# Changing a nanobody against a plasmid maintenance system killer protein

The target is a plasmid maintenance system killer protein from Bacteroidota: MEITFNDQELADLYEGKKVKNKLFRSNPQLVKQFIKAVNWLRSANKIEQLYQINSLNYEKLVGDWAGYSSVRINSKYRLIFKEIVSDKEPFDVLLIAIKEISNHYK

The starting nanobody, numbered sequentially along its chain: EVQLVESGGGLVQPGGSLTLSCAASGFTFSLYVTAWYRQAPGKKRELVAGVDNDGDTLYMDSVKGRFTISRDNAKNSVYLQMNSLRAEDTAVYYCAAWYAGVSGGTYWGQGTLVTVSS

Folding the sequences together gives this model.
Amino acid sequence: MEITFNDQELADLYEGKKVKNKLFRSNPQLVKQFIKAVNWLRSANKIEQLYQINSLNYEKLVGDWAGYSSVRINSKYRLIFKEIVSDKEPFDVLLIAIKEISNHYK
Amino acid sequence: EVQLVESGGGLVQPGGSLTLSCAASGFTFSLYVTAWYRQAPGKKRELVAGVDNDGDTLYMDSVKGRFTISRDNAKNSVYLQMNSLRAEDTAVYYCAAWYAGVSGGTYWGQGTLVTVSS
């Protein structure tokens, strides 16, 4: 699936560029885990295939986060993104818009 | 420079087996999702199977239970064991790797043809 980033810092991080954010600079394992999560999103043909990867814990969010989805990066962080769906049958996800990395995903 | 080289394609009868291999040079699989894709004539390229550095795997529905993806980090290689082959599995099979640091950040091999026919 195609990926876009709402945040240039996350786009830079995915491309292996240095970023100013201390969380990422001091946590190279978090960065690797973020990149891997994005790579799984890129590799899948259909969004529902993500359910096969138990460690991602893919879920559609509800309540205040309705319209967003998440996957697990690690025990503390999740990747929050929006699914941009075709308006034509079979209504496939055309694009994943990455919103943020969050440690209080509700 | 990054290269992915596929091998192991060929002609096989329905119900037969093949093992595809993908050898990488210029990088290691340890940070990436590595996948096998296939493209039949007149069809879109589709993911067959993927594997990551932790051993998590993903399979398309039509190949579950028949195909197994694996990796050997010592040989910097990824394999696709294909069992119980069907005519619908006929395609060119591509090895692909996603990594950070390149816009469009995907490496593709040249492809290996698998033909399943009586």
């Amino acid at each position: 699936m195609e990926i876009t980033f709402n945040d240039q810092e996350l786009a830079d991080l995915y491309e292996g560029k240095k970023v100013k954010n201390k969380l990422f600079r001091s946590n190279p394992q978090l960065v690797k885990q973020f990149i891997k999560a994005v790579n799984w999103l890129r590799s899948a043909n259909k969004i529902e295939q993500l359910y096969q990867i138990n460690s991602l814990n893919y879920e559609k969010l509800v309540g205040d986060w309705a319209g967003y989805s998440s996957v697990r990066i690690n025990s503390k962080y999740r990747l929050i993104f929006k699914e941009i769906v075709s308006d034509k049958e079979p209504f496939d996800v055309l694009l994943i818009a990455i919103k943020e990395i969050s440690n209080h995903y509700k | 420079e990054v290269q992915l080289v596929e091998s192991g394609g060929g002609l096989v009868q329905p119900g037969g087996s093949l093992t595809l291999s993908c050898a990488a040079s210029g990088f290691t699989f340890s940070l990436y999702v590595t996948a096998w894709y296939r493209q039949a004539p007149g069809k879109k390229r589709e993911l067959v199977a993927g594997v990551d550095n932790d051993g998590d795997t993903l399979y398309m529905d039509s190949v579950k239970g028949r195909f197994t993806i694996s990796r050997d980090n010592a040989k910097n290689s990824v394999y696709l064991q294909m069992n119980s082959l069907r005519a619908e599995d006929t395609a060119v099979y591509y090895c692909a790797a996603w990594y950070a640091g390149v816009s469009g950040g995907t490496y593709w091999g040249q492809g290996t043809l698998v033909t399943v026919s009586s």

Every structure and every effect on binding described here is computed, not measured.

## What do L58F and W98F do?

Predicted affinity is higher, and this design becomes the baseline. In CDR2, F58 keeps leucine's contacts with target W40, Q49 and I53 and also reaches Q52. In CDR3, the smaller F98 still covers target N39, R42 and S43, while its neighbour Y99 gains backbone hydrogen bonds to target Y14 and R42. Either change could be responsible.

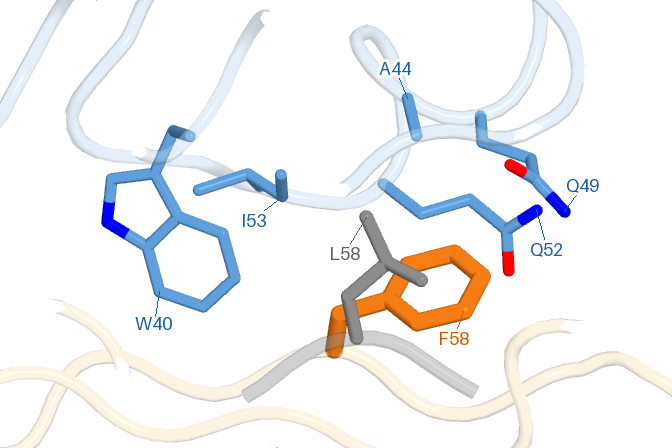
L58F beside target W40, Q49, Q52 and I53, with the old side chain gray, the new one orange and target residues blue. These views use one predicted model apiece and draw its polar contacts as dashes; the description keeps to bonds found in a majority of the models.

## How do G50N and G104N fare?

Computed binding goes down sharply. In the baseline, G50 in CDR2 just grazes target W40, as G104 in CDR3 does target R42. The new design cannot be placed reliably on the target, so contacts offer no explanation.

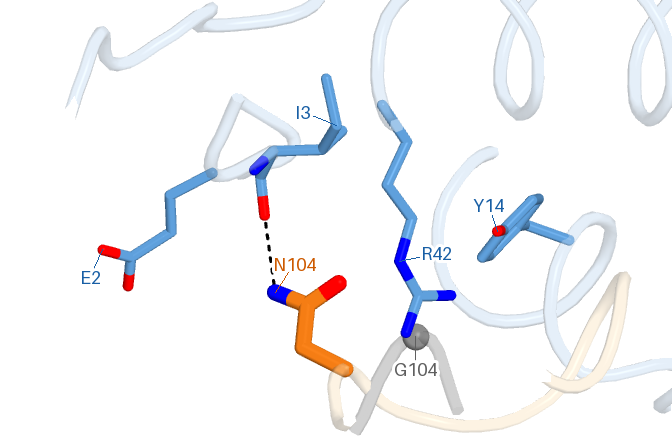
G104N with target E2, I3, Y14 and R42.

## What happens with D52L and G105Q?

The design comes out far behind in the prediction. D52 in CDR2 forms a salt bridge with target K36 and a hydrogen bond with target W40. Leucine touches both but can make neither bond, a likely cost. In CDR3, Q105 also loses glycine's backbone hydrogen bond to target R42.

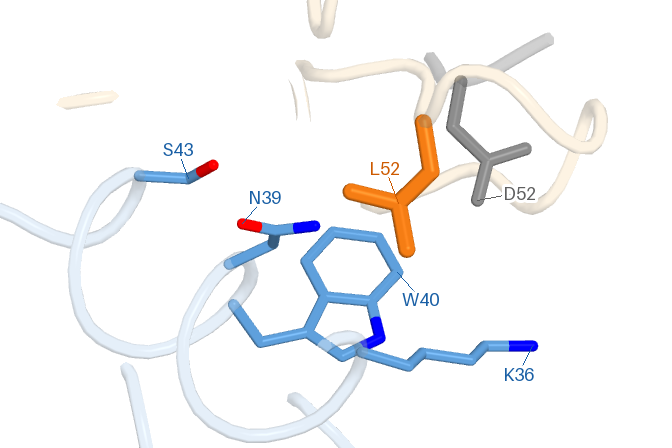
D52L near target K36 and W40, with the old binder laid onto the new pose.

## What about Y32L, G50A and F58L?

Computed binding goes up, and all three changes enter the baseline. In CDR1, Y32 rests only on target I35, whereas L32 also meets K32 and K36, perhaps along the lysines' hydrocarbon stems. A50 brings a methyl group against target W40, and binder N53 gains a hydrogen bond to target K36. Restoring L58 gives up its contact with target Q52, so that change may simply be a passenger.

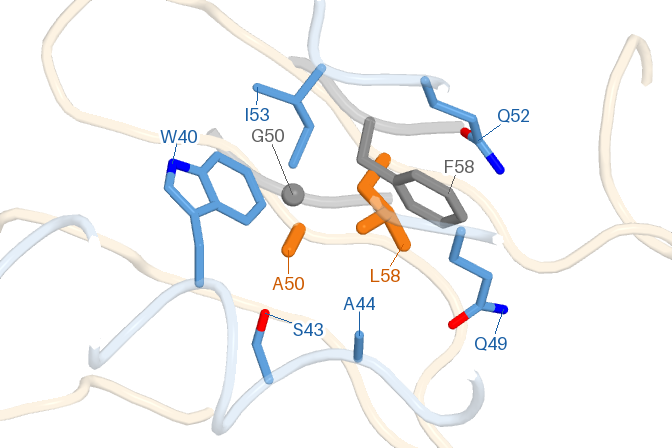
F58L and G50A with target W40, Q49, Q52 and I53.

## Where do L32Y, V33Q and D56E lead?

Predicted affinity is lower than the baseline's. Q33 in CDR1 adds a hydrogen bond to target S43, and E56 in CDR2 trades contact with target I53 for a bond to the backbone of S55. But Y32 finds no lasting contact, and binder N53 lets go of target K36. These losses may outweigh the new bonds.

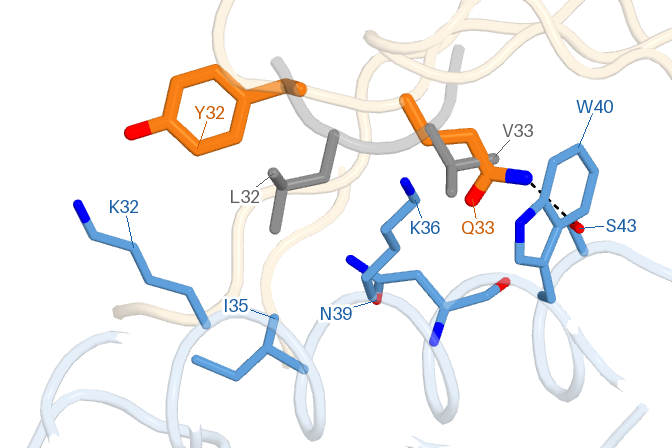
V33Q and L32Y with target K32, I35, K36, W40 and S43.

## What comes of N53R, F98T and G101H?

Computed binding goes down a long way. R53 in CDR2 loses the hydrogen bond to target K36 and puts a positive charge near that lysine. Where F98 spans target N39, R42 and S43, the small threonine reaches only N39. H101 in CDR3, like the glycine before it, hardly meets target E15.

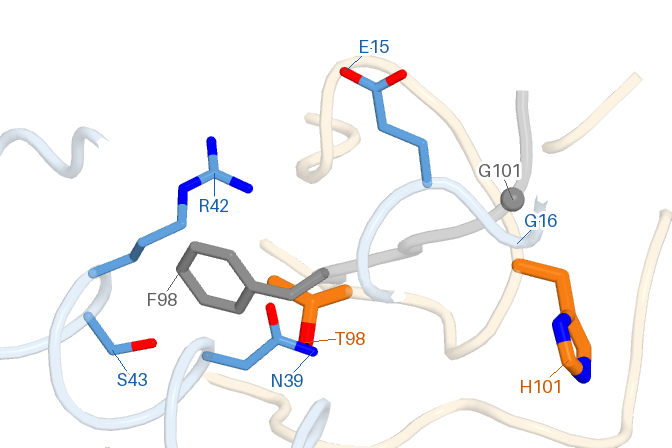
F98T and G101H with target E15, N39, R42 and S43.

## How do V33Q, D54N and F98L compare?

They come out behind the baseline in the prediction. Q33 again bonds to target S43 but leaves N39. In CDR2, neutral N54 turns a salt bridge with target K36 into a hydrogen bond. L98 no longer reaches target S43, and binder L32 loses its contacts, so several causes are plausible.

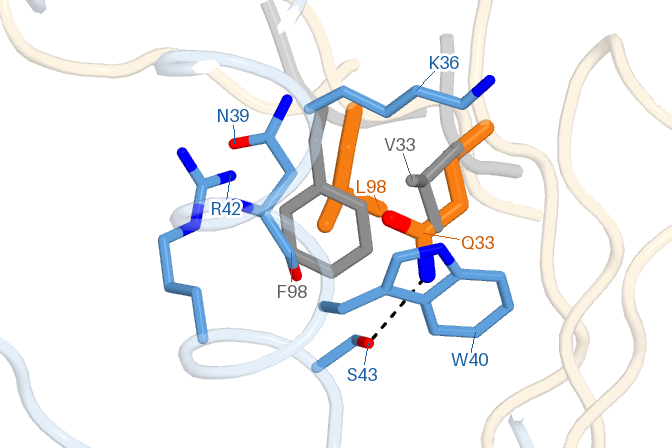
V33Q and F98L with target N39, W40, R42 and S43.

## What do L32Y and D52Y do?

Predicted affinity is much lower. The changes remove the leucine lying along the target's helix and the aspartate bonded to target K36 and W40. That probably matters, but the modelled pose is too uncertain to show what the tyrosines do.

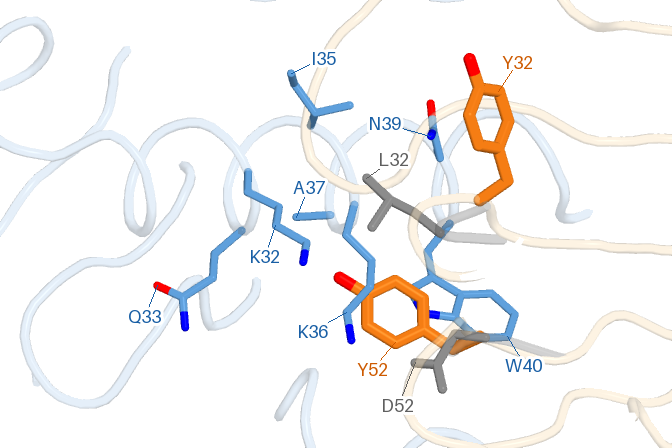
D52Y and L32Y near target K32, I35, K36 and W40, with the variant laid onto the earlier design's pose.

## What happens with L58V and F98Y?

Computed binding goes down. V58 keeps leucine's target partners and adds Q52, while Y98 meets target N39, R42 and S43 just as phenylalanine does. The contacts do not explain the drop.

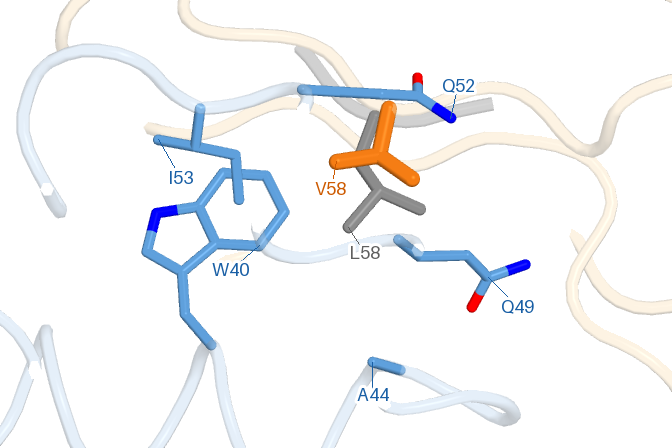
L58V with target W40, Q49, Q52 and I53.

## How do D54T, Y59F and G105R fare?

In the prediction, this design comes out behind. F59 in CDR2 keeps its backbone hydrogen bond to target Q52, and R105, like glycine, only brushes target R42. The likelier cost lies at target K36, which loses its salt bridge to binder position 54 and its packing against binder D52.

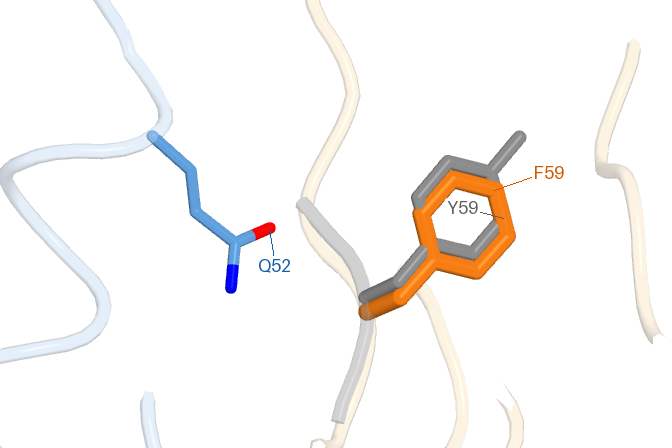
Y59F beside target Q52.

## What about L32I and V51L?

Predicted affinity is far lower, although both changes only swap one aliphatic side chain for another. I32 holds on to target K36 but loses K32 and I35, and binder N53 loses its hydrogen bond. Isoleucine branches closer to the backbone than leucine, which may spoil the fit. Position 51 in CDR2 scarcely reaches target W40 either way, though it could affect the binder's own packing.

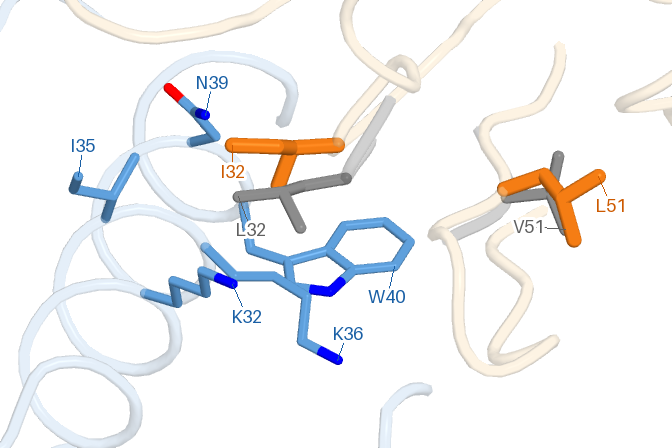
L32I and V51L with target K32, I35, K36 and W40.

## Where do T57S and G104R lead?

Computed binding stays about level, and the baseline is kept. Position 57 in CDR2 remains at the fringe of the interface. R104 retains the backbone hydrogen bond to target R42, lies against F5, Y14 and E15, and forms a salt bridge with E15. The extra contacts bring no clear gain, possibly because ordering and desolvating an arginine has a price.

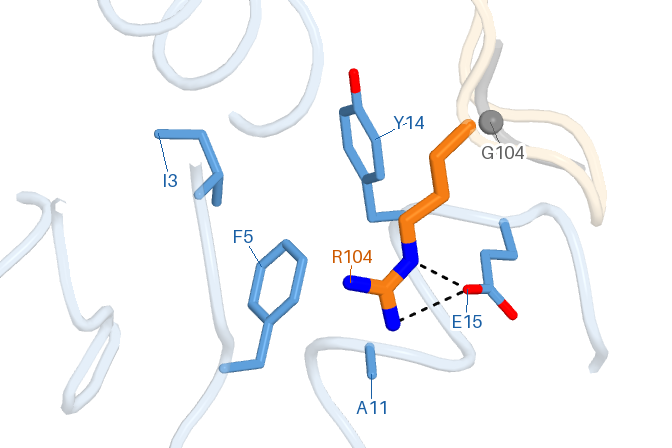
G104R with target F5, Y14 and E15.

## What comes of G101Y and G104I?

This pair comes out far behind in the prediction. Y101 reaches target G16 and I104 meets target Y14 and E15, but position 104 loses its backbone hydrogen bond to target R42. Replacing two flexible glycines with bulky residues may reshape CDR3.

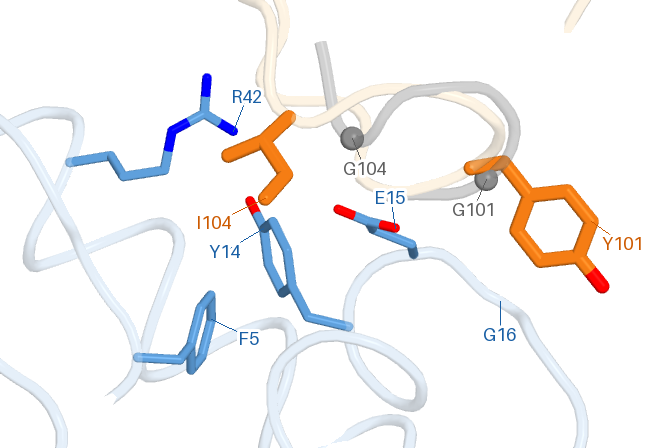
G104I and G101Y with target Y14, E15, G16 and R42.

## How do L32Y and G104P compare?

Predicted affinity is much lower than the baseline's. Y32 gives up leucine's contacts and only skims target N39. P104 touches target Y14 and E15 but loses the backbone bond to R42, plausibly because proline has no amide hydrogen and stiffens the loop.

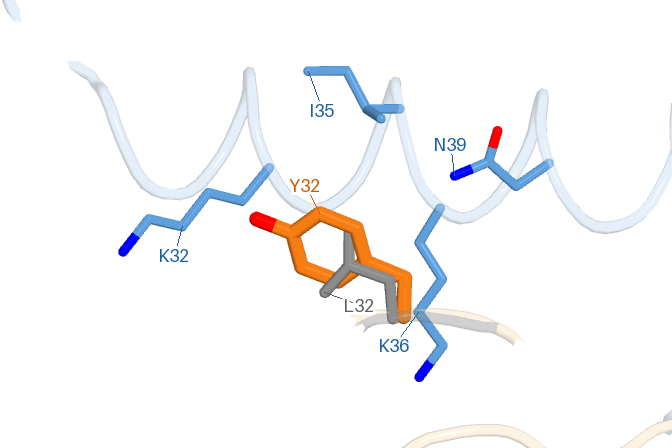
L32Y with target K32, I35, K36 and N39.

## What do D54Y and G104D do?

Computed binding goes down steeply. Uncharged Y54 cannot replace the salt bridge to target K36 and hardly touches it. D104 keeps the backbone bond to target R42, though its negative charge may sit poorly near target E15.

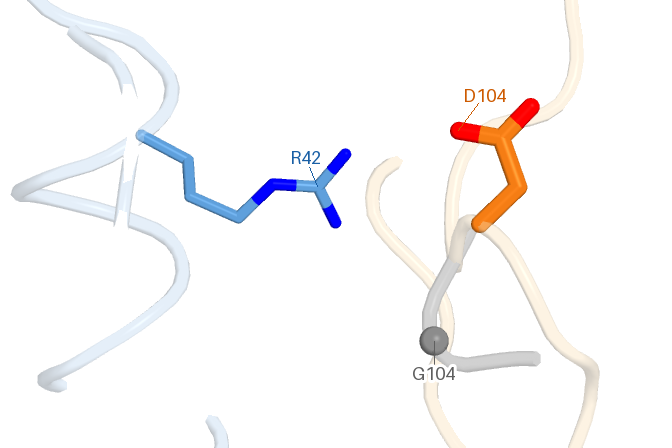
G104D beside target R42, with the old binder laid onto the new pose.

## What happens with D52F and G101V?

The prediction puts this design far behind. F52 rests on target N39 and W40 without aspartate's bonds to K36 and W40, and binder L32 loses its contacts. Binder D56 picks up a salt bridge to target K36, apparently too little to compensate. V101 only grazes target Y14 and E15.

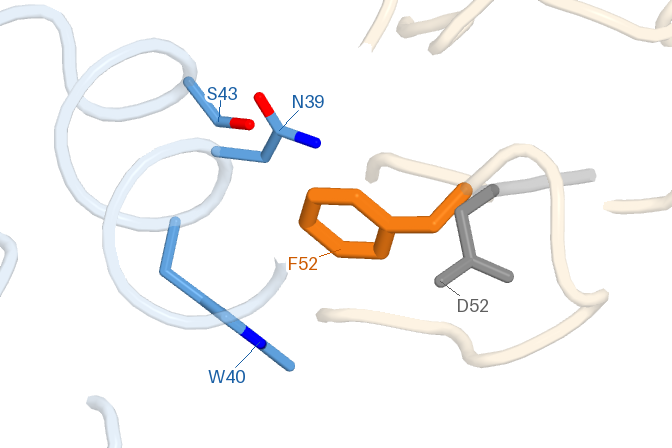
D52F near target N39, W40 and S43, with the old binder laid onto the new pose.

## How do L32E and T106Q fare?

Predicted affinity is lower. E32 gains a salt bridge with target K32 but loses the hydrophobic contact with I35, and an exposed charge pair may be a poor exchange. In CDR3, Q106 keeps threonine's hydrogen bond to target R42 and adds packing there, while binder A100 slips off target Y14.

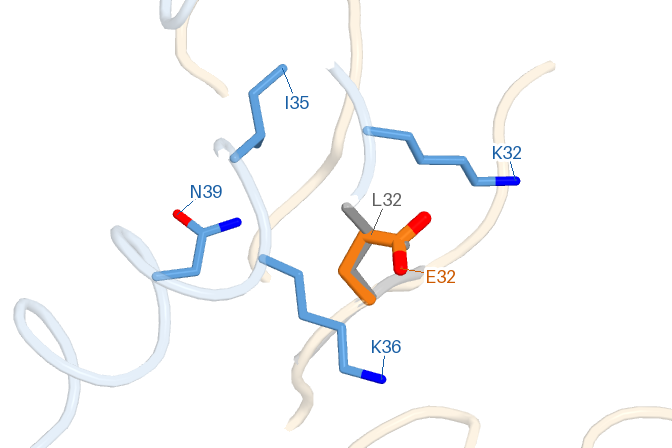
L32E with target K32, I35, K36 and N39.

## What about D56Q and L58F?

The design comes out ahead in the prediction and becomes the baseline. The longer, neutral Q56 keeps aspartate's contact with target I53 and hydrogen bond to S55, and now also lies against W40 and S55 and bonds to the S55 backbone. F58 again reaches target Q52. Together they seem to cover this patch more fully, though neither is tested alone.

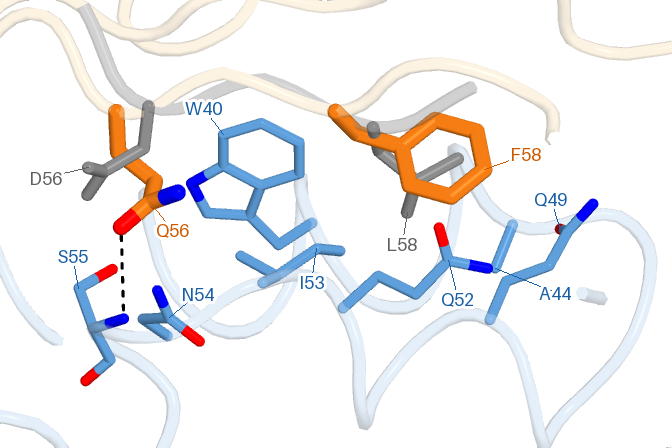
L58F and D56Q with target W40, Q49, Q52, I53 and S55.

## The design with Y32L, G50A, D56Q, L58F and W98F

This is the best design overall, with predicted affinity far higher than the starting nanobody's and a confidently modelled interface.

Its sequence is: EVQLVESGGGLVQPGGSLTLSCAASGFTFSLLVTAWYRQAPGKKRELVAAVDNDGQTFYMDSVKGRFTISRDNAKNSVYLQMNSLRAEDTAVYYCAAFYAGVSGGTYWGQGTLVTVSS

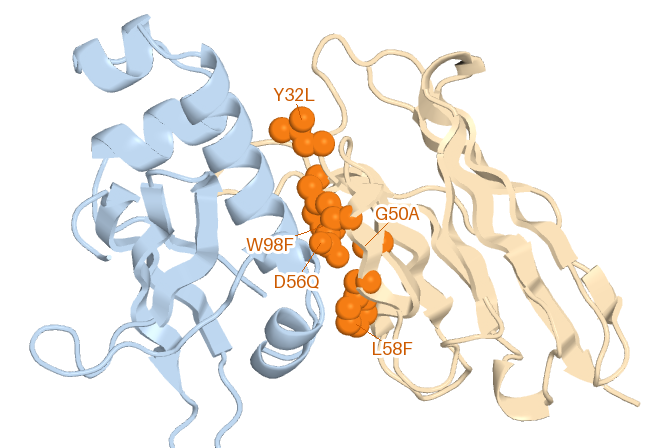
The whole final complex, with the target pale blue, the binder pale orange and side chains that differ from the start as orange spheres.

## What this target wants from a binder

Because every design combines changes, preferences at single positions are inferences. The predictions favor a binder that surrounds target K36 with polar partners: aspartates at 52 and 54 and asparagine at 53. Every design replacing one of these falls behind, by a large margin whenever D52 goes.

Around that polar centre, they favor well-fitted hydrophobic side chains: leucine at 32 against target I35, valine at 33 and alanine at 50 against target W40, and phenylalanine at 98 across target N39, R42 and S43. Glutamine at 56 with phenylalanine at 58 suits the patch around target I53, although leucine at 58 also appears in an improved design.

The predictions argue against trading binder L32 for tyrosine, isoleucine or glutamate, against shrinking F98, and against changes at 104 that break its backbone bond to target R42. They favor preserving these contacts over adding new ones near target Y14 and E15.